# Design review: a nanobody against a GPP34 family phosphoprotein

The target was a GPP34 family phosphoprotein from Rhodococcus rhodnii.

Target sequence: MAATPTLAEDLLLLLFDPRSGTIAGEGTLFYTLGGAILAELARSGKVTVEGRRVATADTTPPADPFLAEQWERIGARPRSVQTVIAEVGPRLRAPVLDRLVERGDIRLTAISRG

Starting nanobody, numbered sequentially rather than by an antibody scheme: QVQLVESGGGSVQPGGSLRLSCVVSGYTSRILIMGWFRQVPGKGLEWVSGIFTEIDITYYADSVKGRFTISQDNAKNTVYLQMNSLKPEDTAMYYCAAPLLDEETGSARSYWGKGTQVTVSS

Folding the sequences together gives this model.
Amino acid sequence: MAATPTLAEDLLLLLFDPRSGTIAGEGTLFYTLGGAILAELARSGKVTVEGRRVATADTTPPADPFLAEQWERIGARPRSVQTVIAEVGPRLRAPVLDRLVERGDIRLTAISRG
Amino acid sequence: QVQLVESGGGSVQPGGSLRLSCVVSGYTSRILIMGWFRQVPGKGLEWVSGIFTEIDITYYADSVKGRFTISQDNAKNTVYLQMNSLKPEDTAMYYCAAPLLDEETGSARSYWGKGTQVTVSS
């Protein structure tokens, strides 16, 4: 069974232009990818989002190691969504692109310096 | 089959307003992420705005902040883009798009509408 892609991977692939190797909205990418991580964790019940605050809601980490790493960084103490995105999002570009390369959806040589 | 259909484009004078709609059909799961993009002929695709439905977060390109508002109506599987204080530089073909999984390949697949033209001129 093929692994289920994360929302962050799907979103980055949507933004990727294979002809130029560039990413649409590069300047706000941290917010885009950070939001995608939070949206996925919320849908799976791993975090709660209430009143623009987020905290981990389940003591069992997500099965996907990439999601588990981000879940750990969010923590159980409620913090603003904007703060969490600012902490999680800036580090997501490279690993999300790496996962797309591993899936065969993009080629490493097609990636433009961003 | 999944379809995204934009509507609400048209011609307006500078300072005017338009409201774009993107209706999603043929997809029974809830759309988690939706984006608006625009393109001027001969130029690259520009991201405009996005919405994360589960966490109720909206975000915008700097060029449209304060003038455009993205919103959703989950009951109608519809996402809107309210465009106020329009400028000639907002003239473009506007597209909505969403990433969805292709269950056959396990790969992400982008679904795009056909676009709706917005023209801002005096």
């Amino acid at each position: 069974m093929a692994a289920t892609p994360t929302l962050a991977e799907d979103l980055l692939l949507l933004l990727f232009d294979p002809r130029s190797g560039t990413i649409a909205g590069e300047g706000t990418l941290f917010y885009t990818l950070g939001g995608a991580i939070l949206a996925e964790l919320a849908r799976s019940g791993k975090v709660t989002v209430e009143g623009r605050r987020v905290a981990t809601a389940d003591t069992t980490p997500p099965a996907d190691p990439f999601l588990a790493e981000q879940w750990e960084r969010i923590g159980a103490r409620p913090r603003s969504v904007q703060t969490v995105i600012a902490e999680v999002g800036p580090r997501l570009r490279a690993p999300v692109l790496d996962r797309l390369v591993e899936r065969g959806d993009i080629r490493l040589t097609a990636i433009s310096r961003g | 089959q999944v379809q995204l259909v934009e509507s609400g484009g048209g011609s307006v004078q500078p300072g005017g307003s338009l409201r774009l709609s993107c209706v999603v059909s043929g997809y029974t799961s809830r759309i988690l992420i939706m984006g608006w993009f625009r393109q001027v002929p001969g130029k690259g695709l520009e991201w405009v705005s996005g919405i994360f439905t589960e966490i109720d977060i909206t975000y915008y390109a700097d060029s449209v902040k304060g003038r455009f508002t993205i919103s959703q109506d989950n009951a109608k599987n519809t996402v809107y883009l309210q465009m106020n204080s329009l400028k000639p530089e907002d003239t473009a073909m506007y597209y909505c798009a969403a990433p969805l999984l292709d269950e056959e390949t396990g790969s992400a697949r982008s679904y795009w509408g056909k676009g709706t033209q917005v023209t801002v001129s005096s």

Nothing was measured in the laboratory; all structures and effects on binding were predicted.

## CDR2 beside target R43

The first candidate was E54W/I55H. Binder E54 had formed a salt bridge with target R43, and I55 had rested against target L38 and V49. Predicted binding was diminished, so the starting sequence remained the working design. The variant could not be placed reliably, perhaps because two rings fitted poorly where an acid and an aliphatic side chain had been.

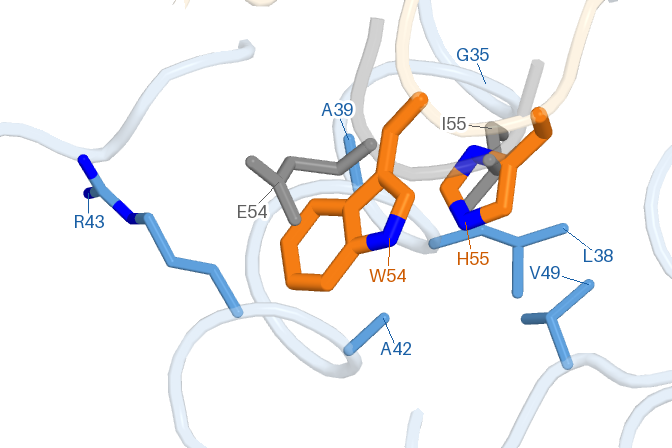
E54W/I55H near target L38, R43 and V49, with old side chains gray, new ones orange and target residues blue. In every panel, a dashed line is a polar contact in that particular model; only those that persist from model to model count as bonds in the text.

## Around target D10, L11 and L14

S110M replaced a CDR3 serine that lay against target L14. The prediction placed it below the working design, and it was dropped. No dependable pose emerged; methionine may have been too long for the space.

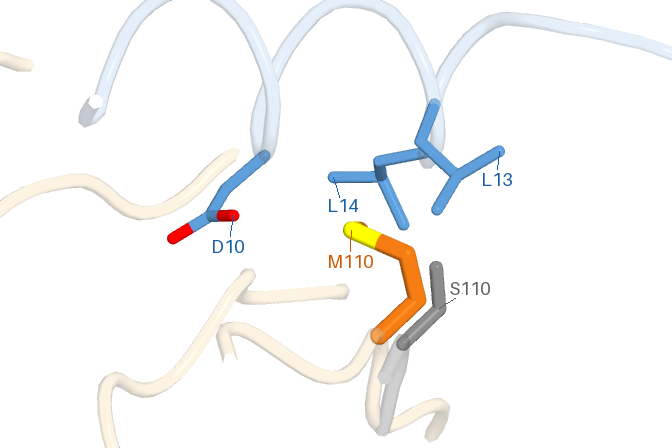
S110M laid onto the earlier design's pose, beside target D10, L13 and L14.

P99A removed a CDR3 proline touching target D10, L11 and L14. Modelled engagement faded, and proline stayed. The binding geometry became uncertain, possibly because alanine covered too little of this helix.

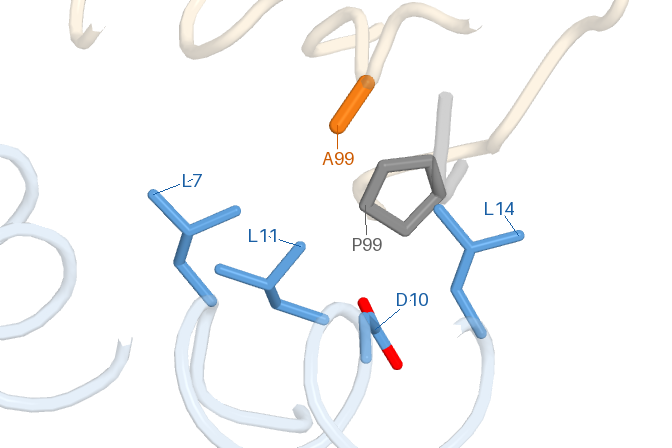
P99A beside target D10, L11 and L14.

I33T/P99E changed that proline together with CDR1's I33, which touched target L7 and L11. The computed outcome was a loss, and neither swap was kept. No pose could be trusted, but polar groups would plausibly suit these leucines poorly, and target D10 could repel the glutamate.

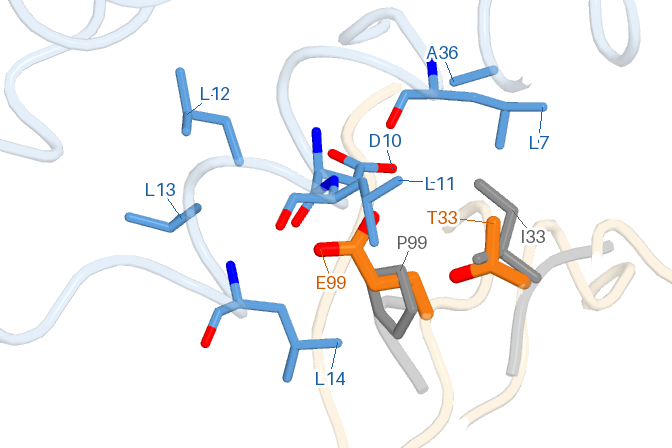
I33T/P99E laid onto the earlier design's pose, near target L7, D10, L11 and L14.

I33E/F52W altered the same isoleucine and CDR2's F52, which contacted target L11, T32, G35 and A36. Introduced into the working design, the pair produced a predicted loss in binding and was discarded. The complex had no reliable arrangement. Burying a charge among leucines or crowding the helix with a larger ring could each have been responsible.

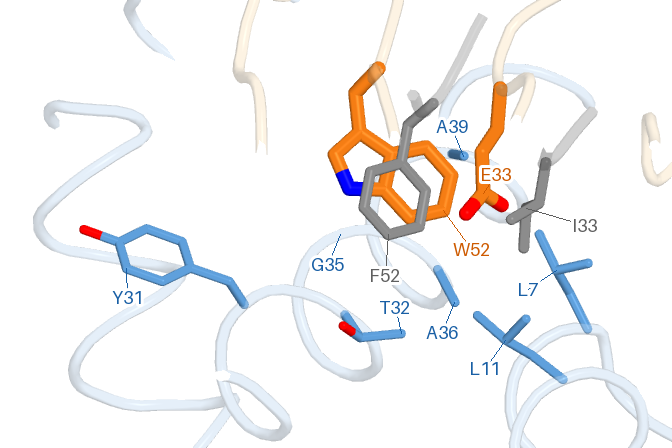
I33E/F52W near target L7, L11, G35 and A36.

Next came F52I/A108R, changing that phenylalanine and a CDR3 alanine that touched target D10. Predicted binding was enhanced, and both swaps entered the working design. I52 retained contact with target G35 and A36, while R108 formed a salt bridge with target D10. Binder W47 traded target T28 for L15, and Y59 lost its hydrogen bond to target T32. The new charge pair was a plausible benefit, though neither swap was tried alone.

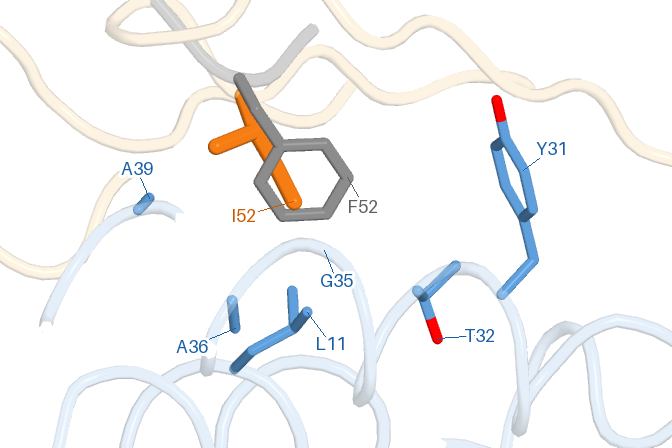
F52I beside target L11, T32, G35 and A36.

## CDR2 along target T28 to A39

I57L/Y59N replaced two residues touching target Y31, with Y59 also reaching target T32. The prediction placed this candidate above the working design, and both swaps were carried forward. Those contacts survived and N59 added a hydrogen bond to target T28, although binder I55 lost target L38. The short amide may have suited the neighbouring threonines, but its effect could not be separated from the leucine's.

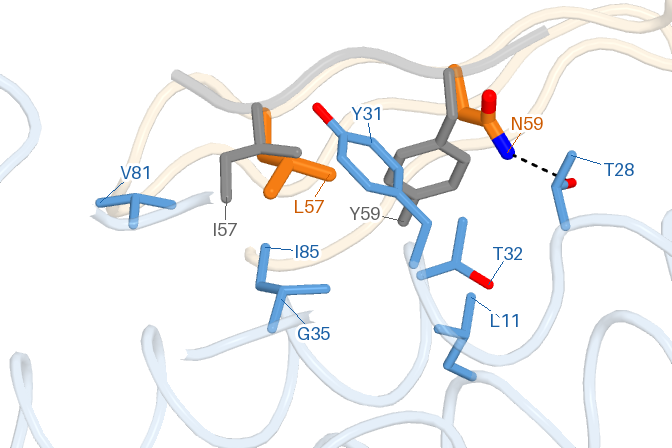
I57L/Y59N near target T28, Y31, T32 and I85.

L32P/I33L/I55V/N59Y reversed the swap at 59 and altered three aliphatic residues. L32 had touched target L7 and R43, I33 target L7 and L11, and I55 target G35, A39 and V49. Modelled engagement weakened, and the set was rejected. P32 only grazed its neighbours, L33 kept just target L11, and V55 just target A39. Y59 hydrogen-bonded to the backbone of target T32, leaving T28. Thinner packing across both loops probably contributed.

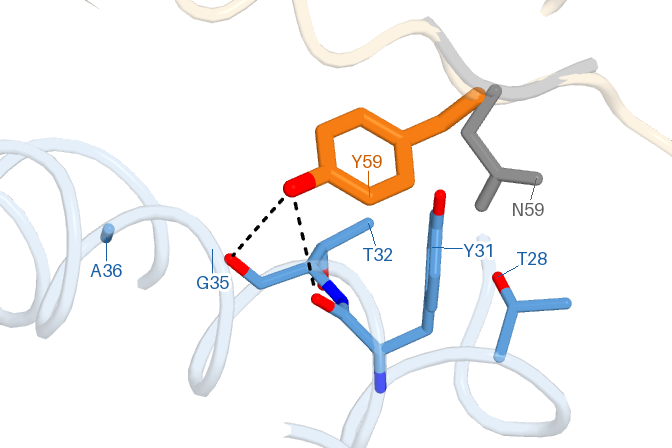
N59Y beside target T28, Y31 and T32.

L32I/I55T/T58L/S110N revisited L32 and I55, along with T58, which skimmed target Y31, and S110, by then only brushing target L13 and L14. The computed result was a loss, so none was retained. N110 reached target L14, but I32 lost target R43, L58 remained peripheral and T55 hardly met the target. Losing the hydrophobic contacts at 55 was one likely cost.

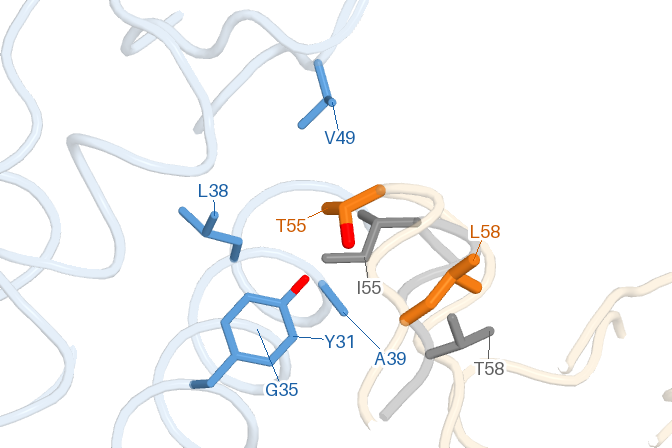
I55T/T58L near target Y31, G35, A39 and V49.

## CDR1 between target L7 and R43

L32R/R108Y replaced the leucine touching target L7 and R43 and the arginine paired with target D10. In the working design, these swaps lowered predicted binding and were set aside. R32 formed salt bridges with target D10 and E40 but sat near the like charge of target R43. Y108 touched target P5 and D10 without a charge pair, and binder I55 lost target G35 and V49. These costs apparently outweighed the gains, which included a restored bridge from binder E54 to target R43.

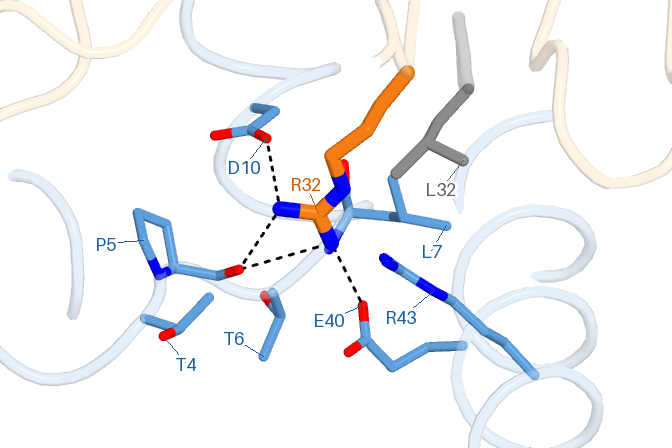
L32R among target L7, D10, E40 and R43.

L32Y was then examined alone, at the same leucine between target L7 and R43. Predicted binding was essentially unaffected, and leucine stayed. Tyrosine touched both residues too, suggesting room for a ring but little reward for it.

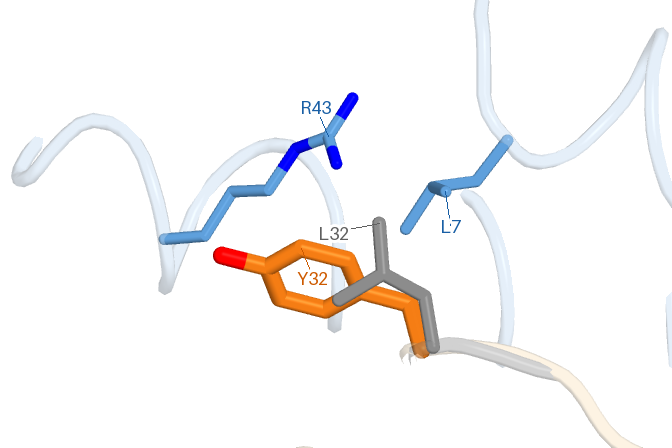
L32Y beside target L7 and R43.

## CDR3 on the target's L7 to L14 helix

P99V replaced the proline, whose only steady partner by then was target D10. The prediction placed it far above the working design, and valine was adopted. V99 likewise touched target D10, and binder R108 gained a hydrogen bond to the backbone of target P5. However, some packing elsewhere was lost, and binder R30 approached the like charge of target R43. The contacts did not explain so large a gain. Valine may have relaxed the loop while supplying nonpolar bulk that alanine and glutamate lacked.

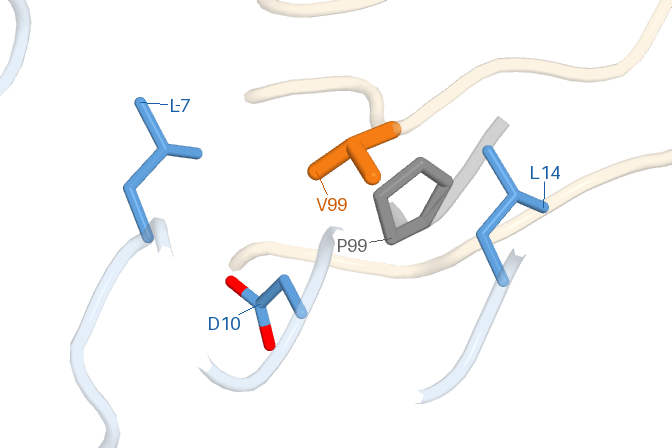
P99V beside target L7, D10 and L14.

I33L/A98P changed the isoleucine on target L7 and L11 and a CDR3 alanine with no lasting target contact. Modelled engagement declined, and both swaps were dropped. L33 kept the same partners and P98 found none. Binder L57 lost target I85, but other contacts appeared, leaving the cause unclear; proline might have strained the start of CDR3.

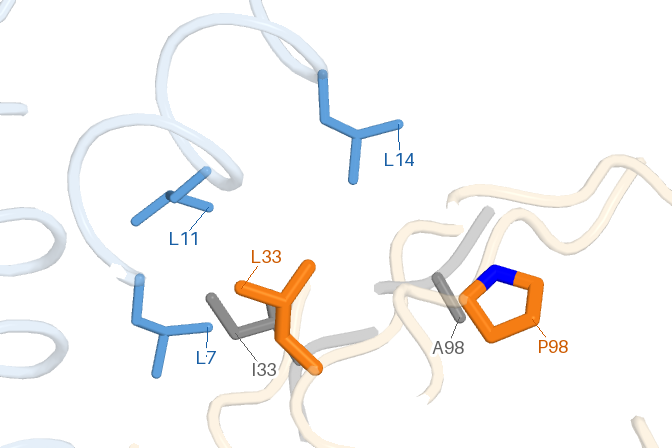
I33L/A98P near target L7, L11 and L14.

## Charged edges and hydrophobic centre

R30S/E54Q/I55N/R108K spanned all three loops. R30 had sat near target R43, E54 had paired with that arginine, and I55 had touched target G35 and V49. R108 had bonded to target P5 and D10. The computed outcome was a large loss, and the working design stood. No credible pose remained. Any relief of repulsion at 30 was presumably outweighed by neutralising E54, making 55 polar or giving up arginine's hydrogen-bonding geometry.

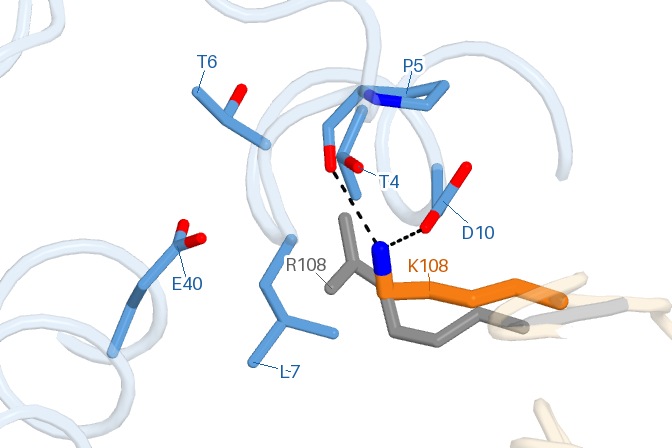
R108K near target P5, D10 and E40.

L32I/L57V replaced the leucine on target L7 and R43 and the one on target Y31 and I85. Introduced together, they produced a steep fall in predicted binding and were discarded. The nanobody could no longer be positioned with confidence. Both new side chains branch next to the backbone, which may have distorted the loops, and valine may also have lacked reach.

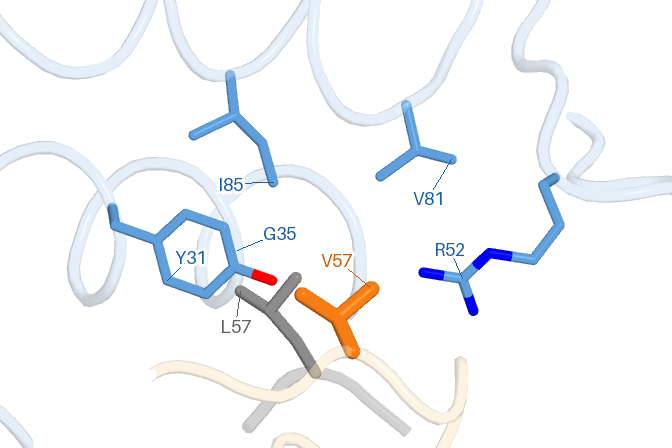
L57V near target Y31, V81 and I85.

E54A/N59I removed the acid paired with target R43 and the amide bonded to target T28. Predicted binding was diminished, and neither swap survived. A54 still touched target A39 and R43, and I59 lay against target Y31 and T32, but both polar bonds vanished, as did binder I52's contact with target A36. Nonpolar contact seemed an inadequate substitute.

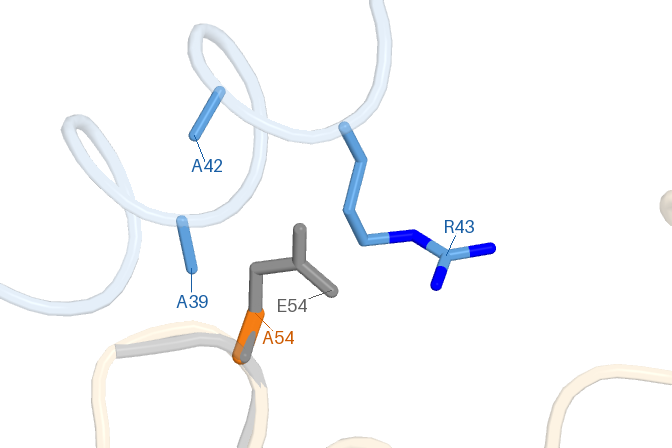
E54A beside target A39, A42 and R43.

L32A/I33F/T58E/L101Q changed L32, on target L7 and R43, and I33, on target L7 and L11. T58 and L101 had merely brushed target Y31 and R43, respectively. The prediction placed this candidate above the working design, and all four swaps were kept. F33 lay against target L11 and L14, while A32, E58 and Q101 made only glancing contact. Binder R30, I52 and I55 gained packing against target R43, L11 and A39, respectively, and N59 lost target T32. The ring may have covered the leucine patch better, but no candidate isolated it.

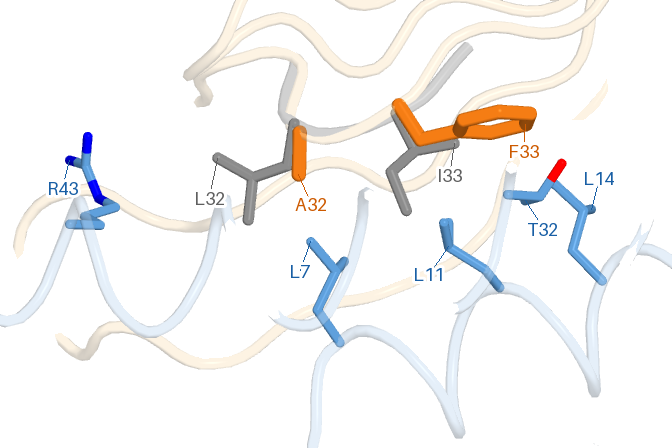
L32A/I33F near target L7, L11, L14 and R43.

## The whole interface

The best design carried L32A/I33F/F52I/I57L/T58E/Y59N/P99V/L101Q/A108R. It had a confidently modelled interface and was predicted to bind far better than the start.

Final sequence: QVQLVESGGGSVQPGGSLRLSCVVSGYTSRIAFMGWFRQVPGKGLEWVSGIITEIDLENYADSVKGRFTISQDNAKNTVYLQMNSLKPEDTAMYYCAAVLQDEETGSRRSYWGKGTQVTVSS

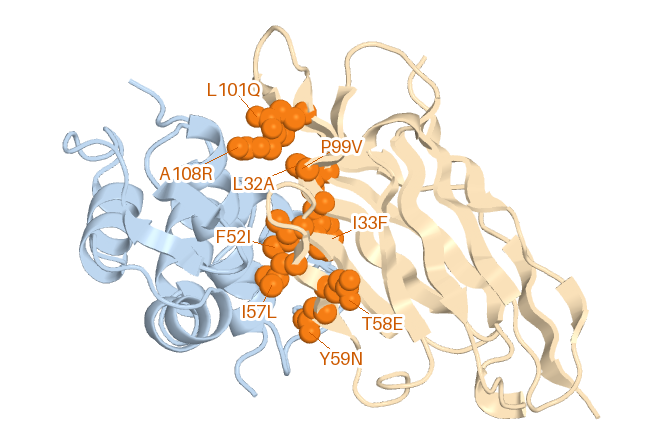
The final complex, with the target pale blue, the binder pale orange and side chains that differ from the start as orange spheres.

The predictions favored hydrophobic cover for target L11, L14 and L15, supplied by binder F33, F37, I52, A97, V99 and W112. Valine at 99 was the only gain traced to a single swap. Binder W47 covered target A24 and G25, while the aliphatic I55 and L57 reached toward target V49 and I85. Around this centre, the favored design had matched polar partners: E54 for target R43, N59 for target T28, and R108 for target D10, E40 and the P5 backbone. Position 32 appeared more tolerant, accepting tyrosine alone and alanine in combination.

The predictions disfavored alanine at 99 and methionine at 110. On the weaker evidence of combined swaps, they also argued against polar residues at 33 or 55, an acid at 99, tryptophan at 52, shorter side chains at 55 or 57, and giving up the polar bonds at 54, 59 and 108.